# Shaping a minibinder against a roadblock/LC7 domain

The binder covered a surface where helices lie beside an exposed β-strand edge, with polar loops at either end. That surface belonged to a roadblock/LC7 domain-containing protein from Flavobacteriaceae.

Target sequence: MHPLLQISMIDLNKLKEETGANIVVIADKDGKIIDSINTEYSKNLALMGQAAFSMCNNLLNDISSSSLDQLIARSADNYFIVNKIKSDNLVLIASDNLSRFGLVLKYMNSINNKY

Starting binder, 65 residues: EISFSASREAVALDDDDDFFRYTLDVTTPNGKYTIVVPAKSPVILELRASDGSILKLKVRRRRRR

This is the structural model for those sequences.
């Protein structure tokens, strides 16, 4: 399947509406934005998310010879989730709406299963 | 068990651009890994591997000043 076709199947506006996420970004493995809903924050999020994902992947390779599929960062104030999909592109979500974390995580997990 | 030190409170997340950053430094016998995420406060990381396993990284309390 062509990677762009996989990306076009993700409806960012619907995802944002259903999850209440502040920022939703699709980026390539190098952090280049392919699509995003929004904001000037998207560039910084994509770069930071790619770098964090890559470093965590390297850590997992080191300690257990496995690769990273999903990175979740949670704090008292916000959360940040990065999923790798089959095309090696990344889907990144950032939100300060902590009450919806379980819903967002469930949705993000469904993306891994489909793509 | 894979539980390593993380640093925070090295001084203030800088107040730059559009994001605050939180930095975790993880050291293993084989290397050092610096992980930076957008957060204003201490972060718990959960790494979900392709084999289904999960690794949690969280900051241990340190009294650096």
């Amino acid at each position: 399947m062509h990677p762009l076709l996989q990306i076009s199947m993700i409806d960012l506006n619907k995802l944002k509406e259903e999850t209440g996420a502040n920022i939703v970004v699709i980026a390539d493995k190098d952090g280049k934005i392919i699509d995003s809903i929004n904001t000037e924050y998207s560039k910084n999020l994509a770069l930071m998310g790619q770098a964090a994902f890559s470093m965590c992947n390297n850590l997992l390779n080191d300690i257990s010879s496995s690769s990273l599929d999903q990175l979740i960062a949670r704090s008292a104030d916000n959360y940040f989730i990065v999923n790798k999909i089959k095309s090696d592109n990344l889907v990144l979500i950032a939100s300060d709406n902590l009450s919806r974390f379980g819903l967002v995580l469930k949705y993000m997990n469904s993306i891994n299963n489909k793509y | 068990e894979i539980s390593f030190s993380a640093s925070r409170e090295a001084v203030a997340l800088d107040d730059d651009d559009d994001f605050f950053r939180y930095t975790l430094d993880v050291t293993t016998p084989n290397g050092k890994y610096t992980i930076v995420v957008p957060a204003k406060s201490p972060v718990i990381l959960e790494l979900r591997a392709s084999d289904g396993s999960i690794l949690k990284l969280k900051v241990r309390r340190r009294r650096r000043r």

In the starting model, the binder's fourth strand paired with target residues Asp69 to Arg74, while its second and third strands lay over the target's helical residues, including Met48, Met55 and Leu59. All structures and binding effects described here were computed, and none was measured. Each trial mutated the parent sequence, the best design up to that point.

## The paired strand and the Met48 patch

Trial 1 made V43E in the fourth strand, where valine rested on target Ala73. Computed binding went down sharply. Glutamate kept to the strand edge, with a backbone hydrogen bond to target Arg74, but lay against Ser75, and binder Ser41 lost its bond to target Asp77. A charge probably suited this small nonpolar site poorly.

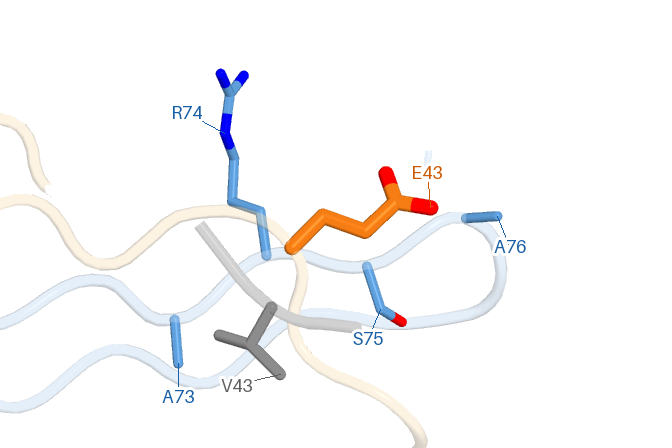
V43E near target Ala73, Arg74 and Ser75, with the old side chain gray, the new one orange and target residues blue. Here and below, any dashes link polar atoms that lie close in one sampled model; the text goes by what most predictions agree on, which may be fewer bonds.

In trial 2, L45R replaced another contact with target Ala73. The variant underperformed badly in silico. No reliable binding mode emerged, plausibly because a long, charged side chain could not fit beneath the paired strands.

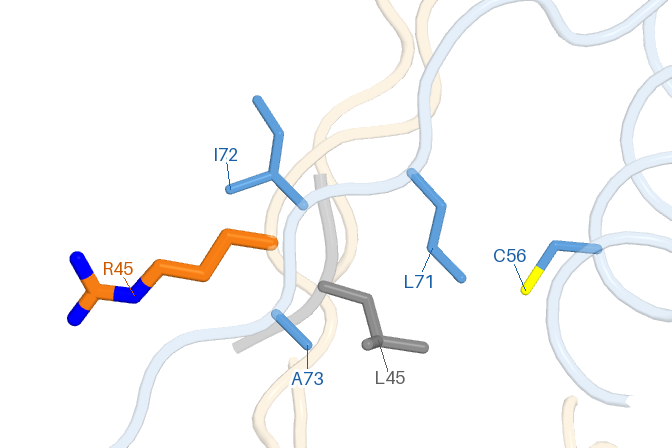
L45R near target Cys56, Leu71 and Ala73.

Trial 3 combined V11F/F19Y. First-strand Val11 had no consistent contact, while second-strand Phe19 touched target Asn44 and Met48. The pair was predicted to improve binding and became the parent sequence. Phe11 now covered Met48, Tyr19 only grazed target Asn78, and binder Leu13 and Asp14 reached target Asn44. The broader coverage may explain the gain, though neither mutation was tried alone.

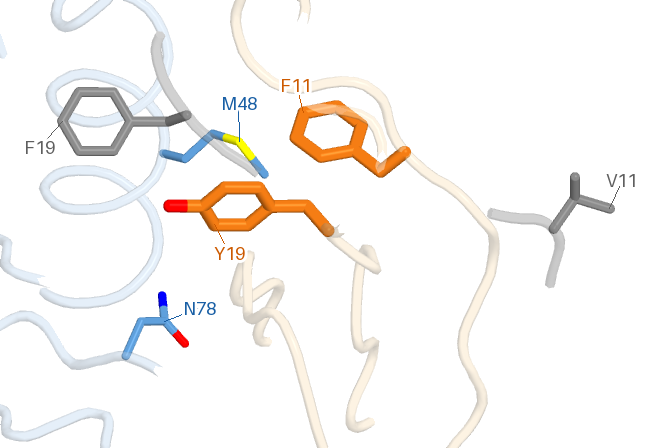
V11F/F19Y with target Met48 and Asn78, the earlier binder superimposed on the new pose.

## The helical face and its borders

Trial 4 introduced V26Y/S41H. Second-strand Val26 touched target Leu59, and Ser41, in a loop, hydrogen-bonded to target Ser75, Ala76 and Asp77. Predicted binding was weaker. Tyr26 still met Leu59, but His41 lay against Ala76 and Asp77 without those bonds, a possible cause of the decline.

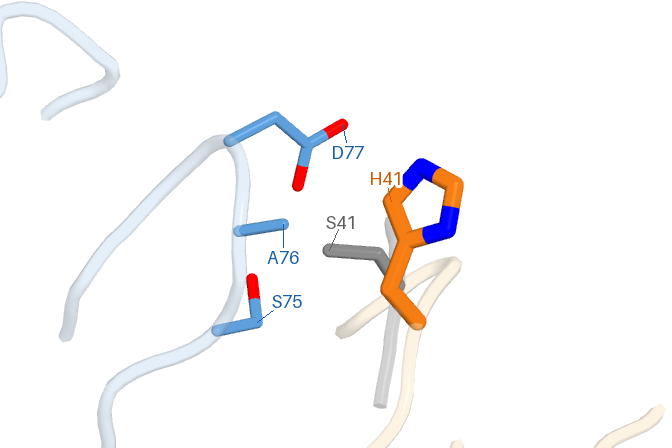
S41H beside target Ser75, Ala76 and Asp77.

D14L/Y33D followed in trial 5. Loop residue Asp14 contacted target Tyr41 and Asn44; third-strand Tyr33 spanned target Met55, Asn58 and Leu59 and hydrogen-bonded to Asp62. Computed binding went down steeply. Leu14 found no stable partner, and Asp33 placed a negative charge near Asp62. Repulsion and lost packing could both have contributed.

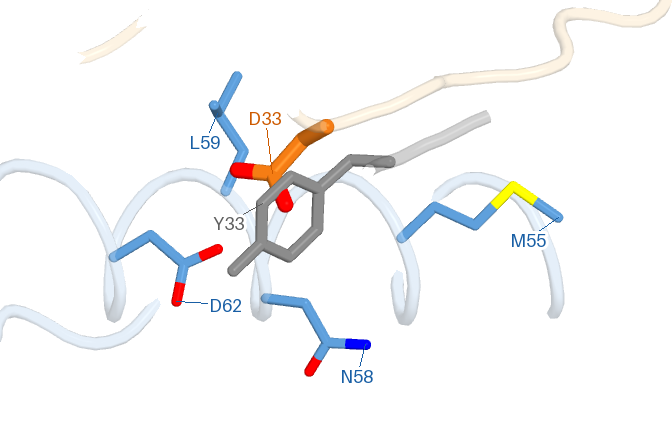
Y33D among target Met55, Asn58, Leu59 and Asp62.

In trial 6, L47F enlarged a fourth-strand residue nestled among target Cys56, Leu60, Leu68 and Leu71. Predicted binding was about the same, so the parent sequence stayed. Phenylalanine kept those contacts and added Leu59, suggesting that the pocket had spare room but offered little reward for filling it.

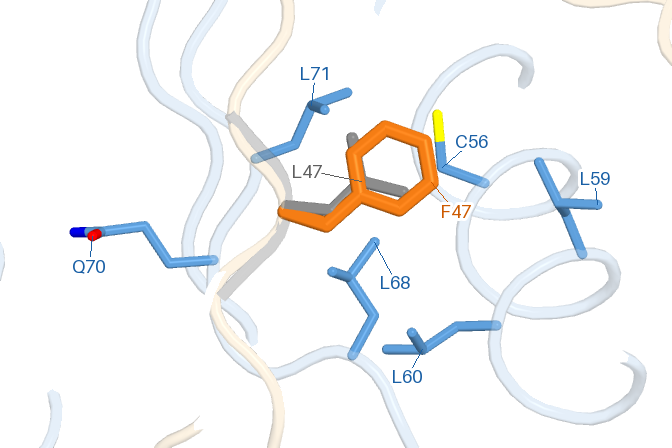
L47F among target Cys56, Leu59, Leu60, Leu68 and Leu71.

Trial 7, L47V/S50K, shrank the same pocket residue and replaced a loop serine hydrogen-bonded to target Ser67. Computed binding hardly moved. Val47 lost Leu71 but retained the other pocket contacts, while Lys50 kept the backbone bond to Ser67 and touched target Asp69. The pocket apparently tolerated hydrophobic residues of different sizes.

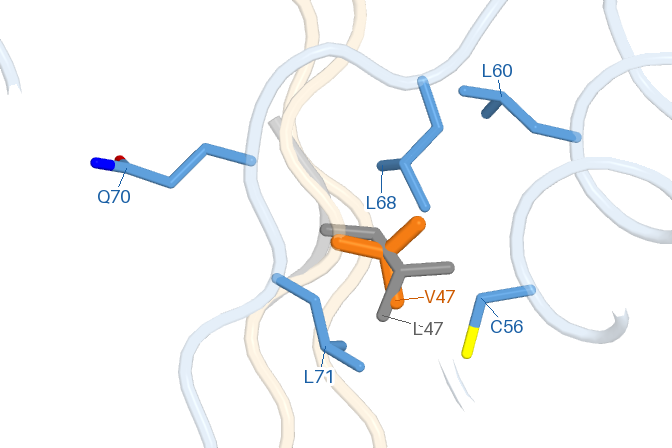
L47V near target Cys56, Leu60, Leu68 and Leu71.

Trial 8 made V37H in the third strand, where valine now lay against target Phe80. The variant was expected to be a much weaker binder. Histidine made no lasting contact, and binder Pro38 also left Phe80. A larger, polar ring probably disturbed this close hydrophobic fit.

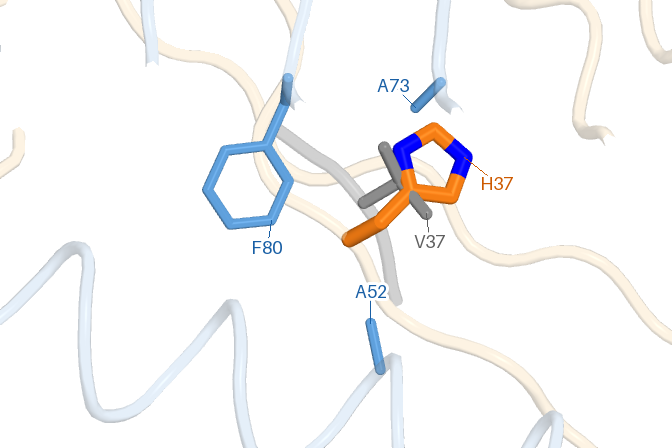
V37H near target Ala52, Ala73 and Phe80.

In trial 9, Y33F removed the hydroxyl that bonded to target Asp62. The variant performed about as well as the parent sequence in silico. Phenylalanine still covered target Met55, Asn58, Leu59 and Asp62, implying that the hydrogen bond was dispensable as long as the ring remained.

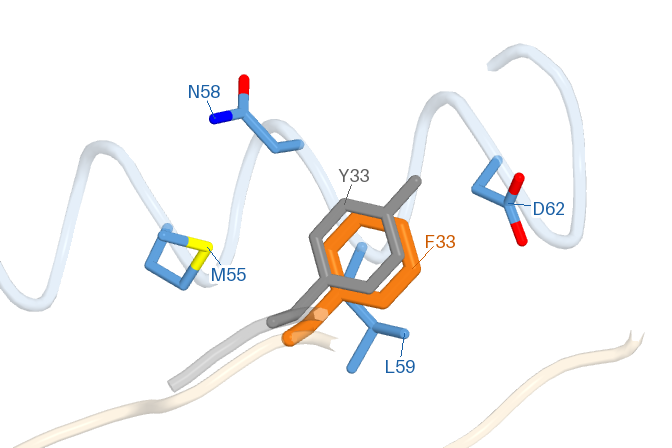
Y33F against target Met55, Asn58, Leu59 and Asp62.

## Along the strand edge and across the sheet

Trial 10 paired L47E/A49T in the fourth strand. Leu47 occupied the leucine-lined pocket, whereas Ala49 only brushed target Leu60, Ser66, Ser67 and Asp69. The mutations were predicted to impair binding severely, and the complex could not be modelled with confidence. Burying a carboxylate where phenylalanine and valine had been tolerated was the likeliest cause, although Thr49 may have contributed.

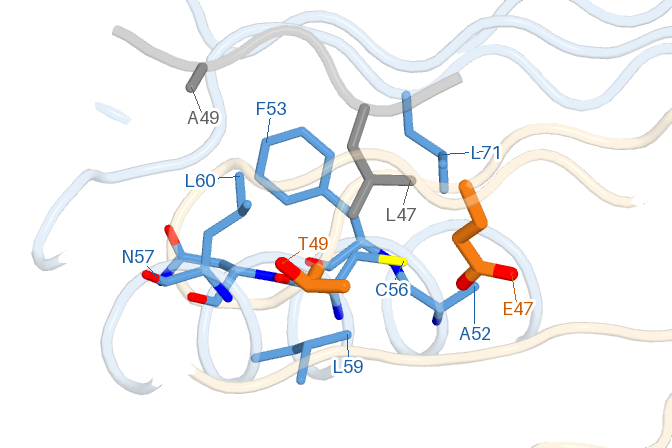
L47E/A49T laid onto the parent pose, near target Cys56, Leu60 and Leu71.

Trial 11 revisited the serine bonded to target Ser67, with S50H. Predicted binding was essentially unchanged. Histidine preserved the backbone bond and formed a hydrogen bond to target Asp69. As with lysine, the backbone seemed to matter more than the side chain.

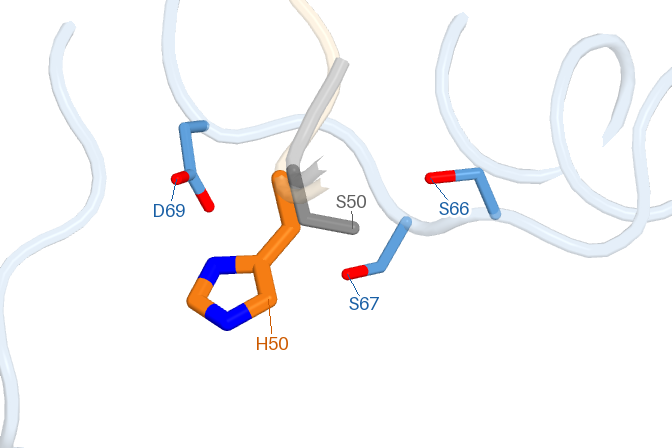
S50H beside target Ser66, Ser67 and Asp69.

In trial 12, I44R/L45N altered the middle of the paired strand. Ile44 shared a backbone hydrogen bond with target Arg74, and Leu45 touched target Leu71 and Ala73. Computed binding went far down, with no dependable placement of the binder. Together with L45R, this suggested that position 45 needed a nonpolar residue, though Arg44's part was not isolated.

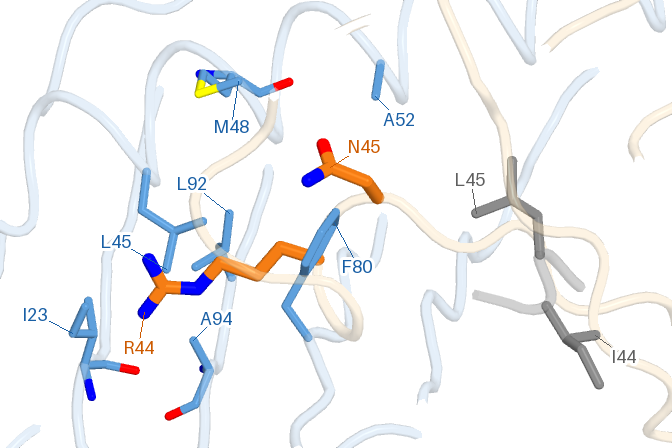
I44R/L45N laid onto the parent pose, near target Leu45, Met48 and Phe80.

Trial 13, P38S, replaced the third-strand proline that sat against target Met48 and Phe80. Predicted binding was far weaker, and the binder's position became uncertain. Serine presumably lacked both the nonpolar ring and the backbone restraint that proline supplied.

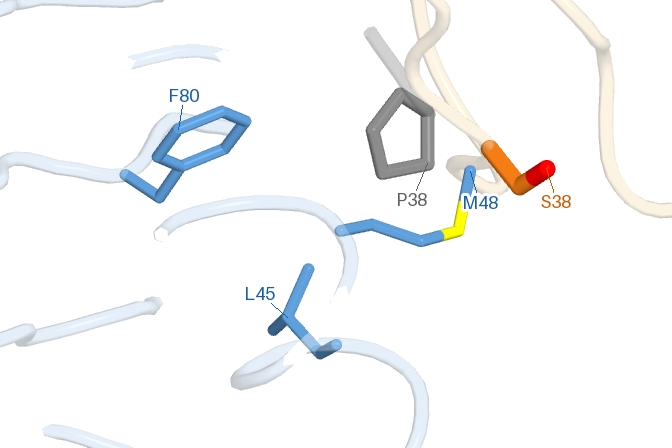
P38S laid onto the parent pose, near target Leu45, Met48 and Phe80.

In trial 14, V26R changed the valine resting on target Leu59. It underperformed by a wide margin in silico. Arginine only skimmed target Ile63, and binder Pro38 lost target Met48. The Leu59 surface probably favored a compact, nonpolar partner.

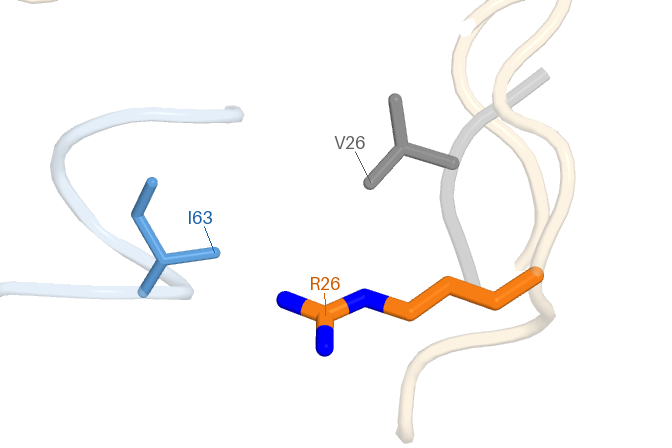
V26R near target Ile63, with the earlier binder superimposed on the new pose.

## The loops and the outer strand

Trial 15 made S41D at the serine bonded to target Ser75, Ala76 and Asp77. Computed binding went down. Aspartate held no steady contact, and binder Lys40 lost target Asn78. Repulsion from Asp77 may have contributed, but histidine had also lost these bonds, suggesting a specific need for the small hydroxyl group.

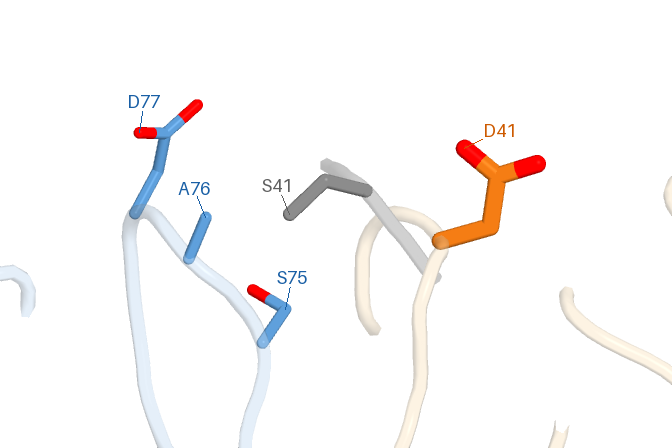
S41D beside target Ser75, Ala76 and Asp77.

In trial 16, K58D reversed the charge of a fifth-strand residue with no regular target contact. The variant outperformed the parent sequence in silico and replaced it. Asp58 made no steady contact either, and the only addition was binder Thr28 touching target Ile63. The contacts did not clearly explain the gain.

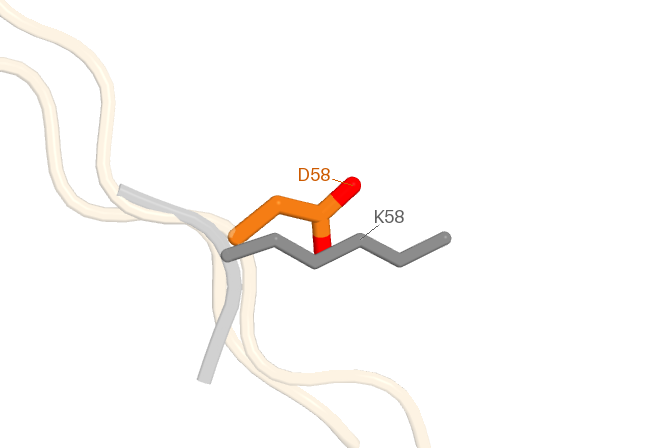
K58D, with no target residue close enough to be drawn.

Trial 17 introduced K40S in a loop, where lysine contacted target Asn78, including through a backbone hydrogen bond, and formed a salt bridge with target Asp96. The mutation was predicted to impair binding greatly. Serine bonded to target Asp77 instead, which apparently could not replace lysine's reach and positive charge.

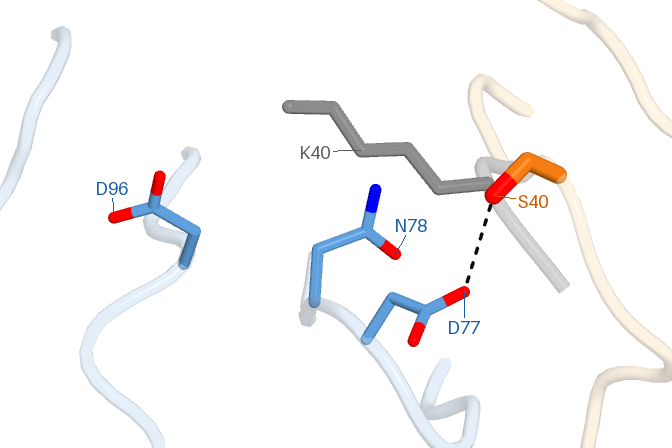
K40S near target Asp77, Asn78 and Asp96.

In trial 18, D14E lengthened the loop residue that touched target Tyr41 and hydrogen-bonded to Asn44. Computed binding stayed level, and the mutation was not kept. Glutamate retained both partners and added a bond to the Asn44 backbone, while binder Leu13 lost target Leu45. Either acidic side chain seemed adequate.

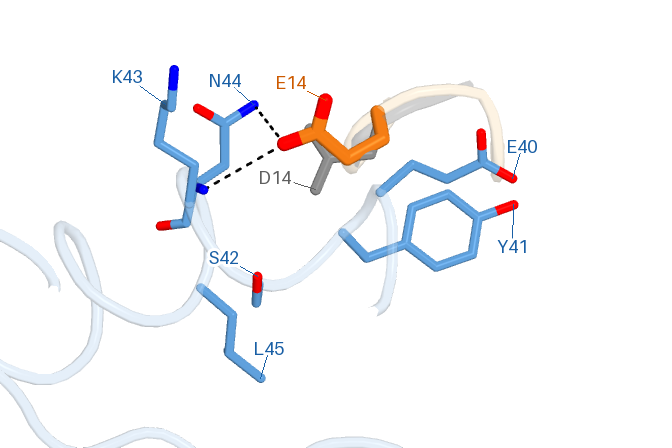
D14E beside target Tyr41, Asn44 and Leu45.

Trial 19 combined Y19K/K40Y. Tyr19 had only marginal contact with target Asn78, while Lys40 engaged Asn78 and Asp96. The variant was expected to be a far weaker binder. Lys19 touched target Tyr41, Tyr40 lay on target Asp77, and binder Phe11 left target Met48. Losing the salt bridge again was a plausible cause, but the two effects could not be separated.

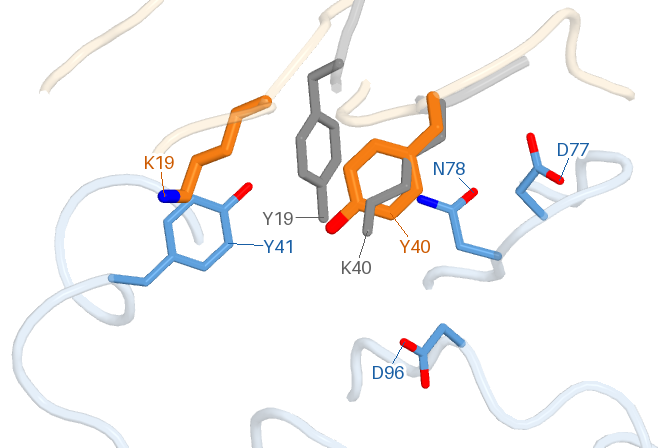
Y19K/K40Y near target Tyr41, Asp77, Asn78 and Asp96.

## The complete interface

The best design carried V11F/F19Y/K58D. Its predicted binding was much stronger than that of the starting binder, and its interface was modelled with confidence.

Final sequence: EISFSASREAFALDDDDDYFRYTLDVTTPNGKYTIVVPAKSPVILELRASDGSILKLDVRRRRRR

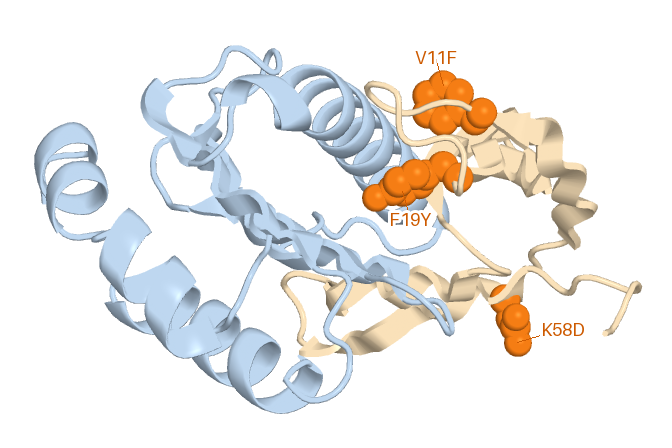
The final complex, with the target pale blue, the binder pale orange and side chains that differ from the start as orange spheres.

The predictions favored a strand paired with target Asp69 to Arg74, supported by nonpolar side chains: binder Val43 and Leu45 on target Ala73, and a hydrophobic residue of flexible size at binder position 47. Across the sheet, they favored Val26 on target Leu59, an aromatic ring at position 33 over target Met55, and Val37 and Pro38 against target Phe80. Phe11 on target Met48, introduced together with Tyr19, was also favored, as was Asp58 for reasons that remained unclear.

At the rim, the models preferred binder Lys40 reaching target Asp96 and Ser41 bonding to the target's Ser75 to Asp77 loop. Binder position 14 accepted either acidic residue, and position 50 tolerated larger polar side chains. The predictions argued against charged or polar replacements at the hydrophobic contacts, against acidic residues facing target Asp62 or Asp77, and against giving up the salt bridge to Asp96.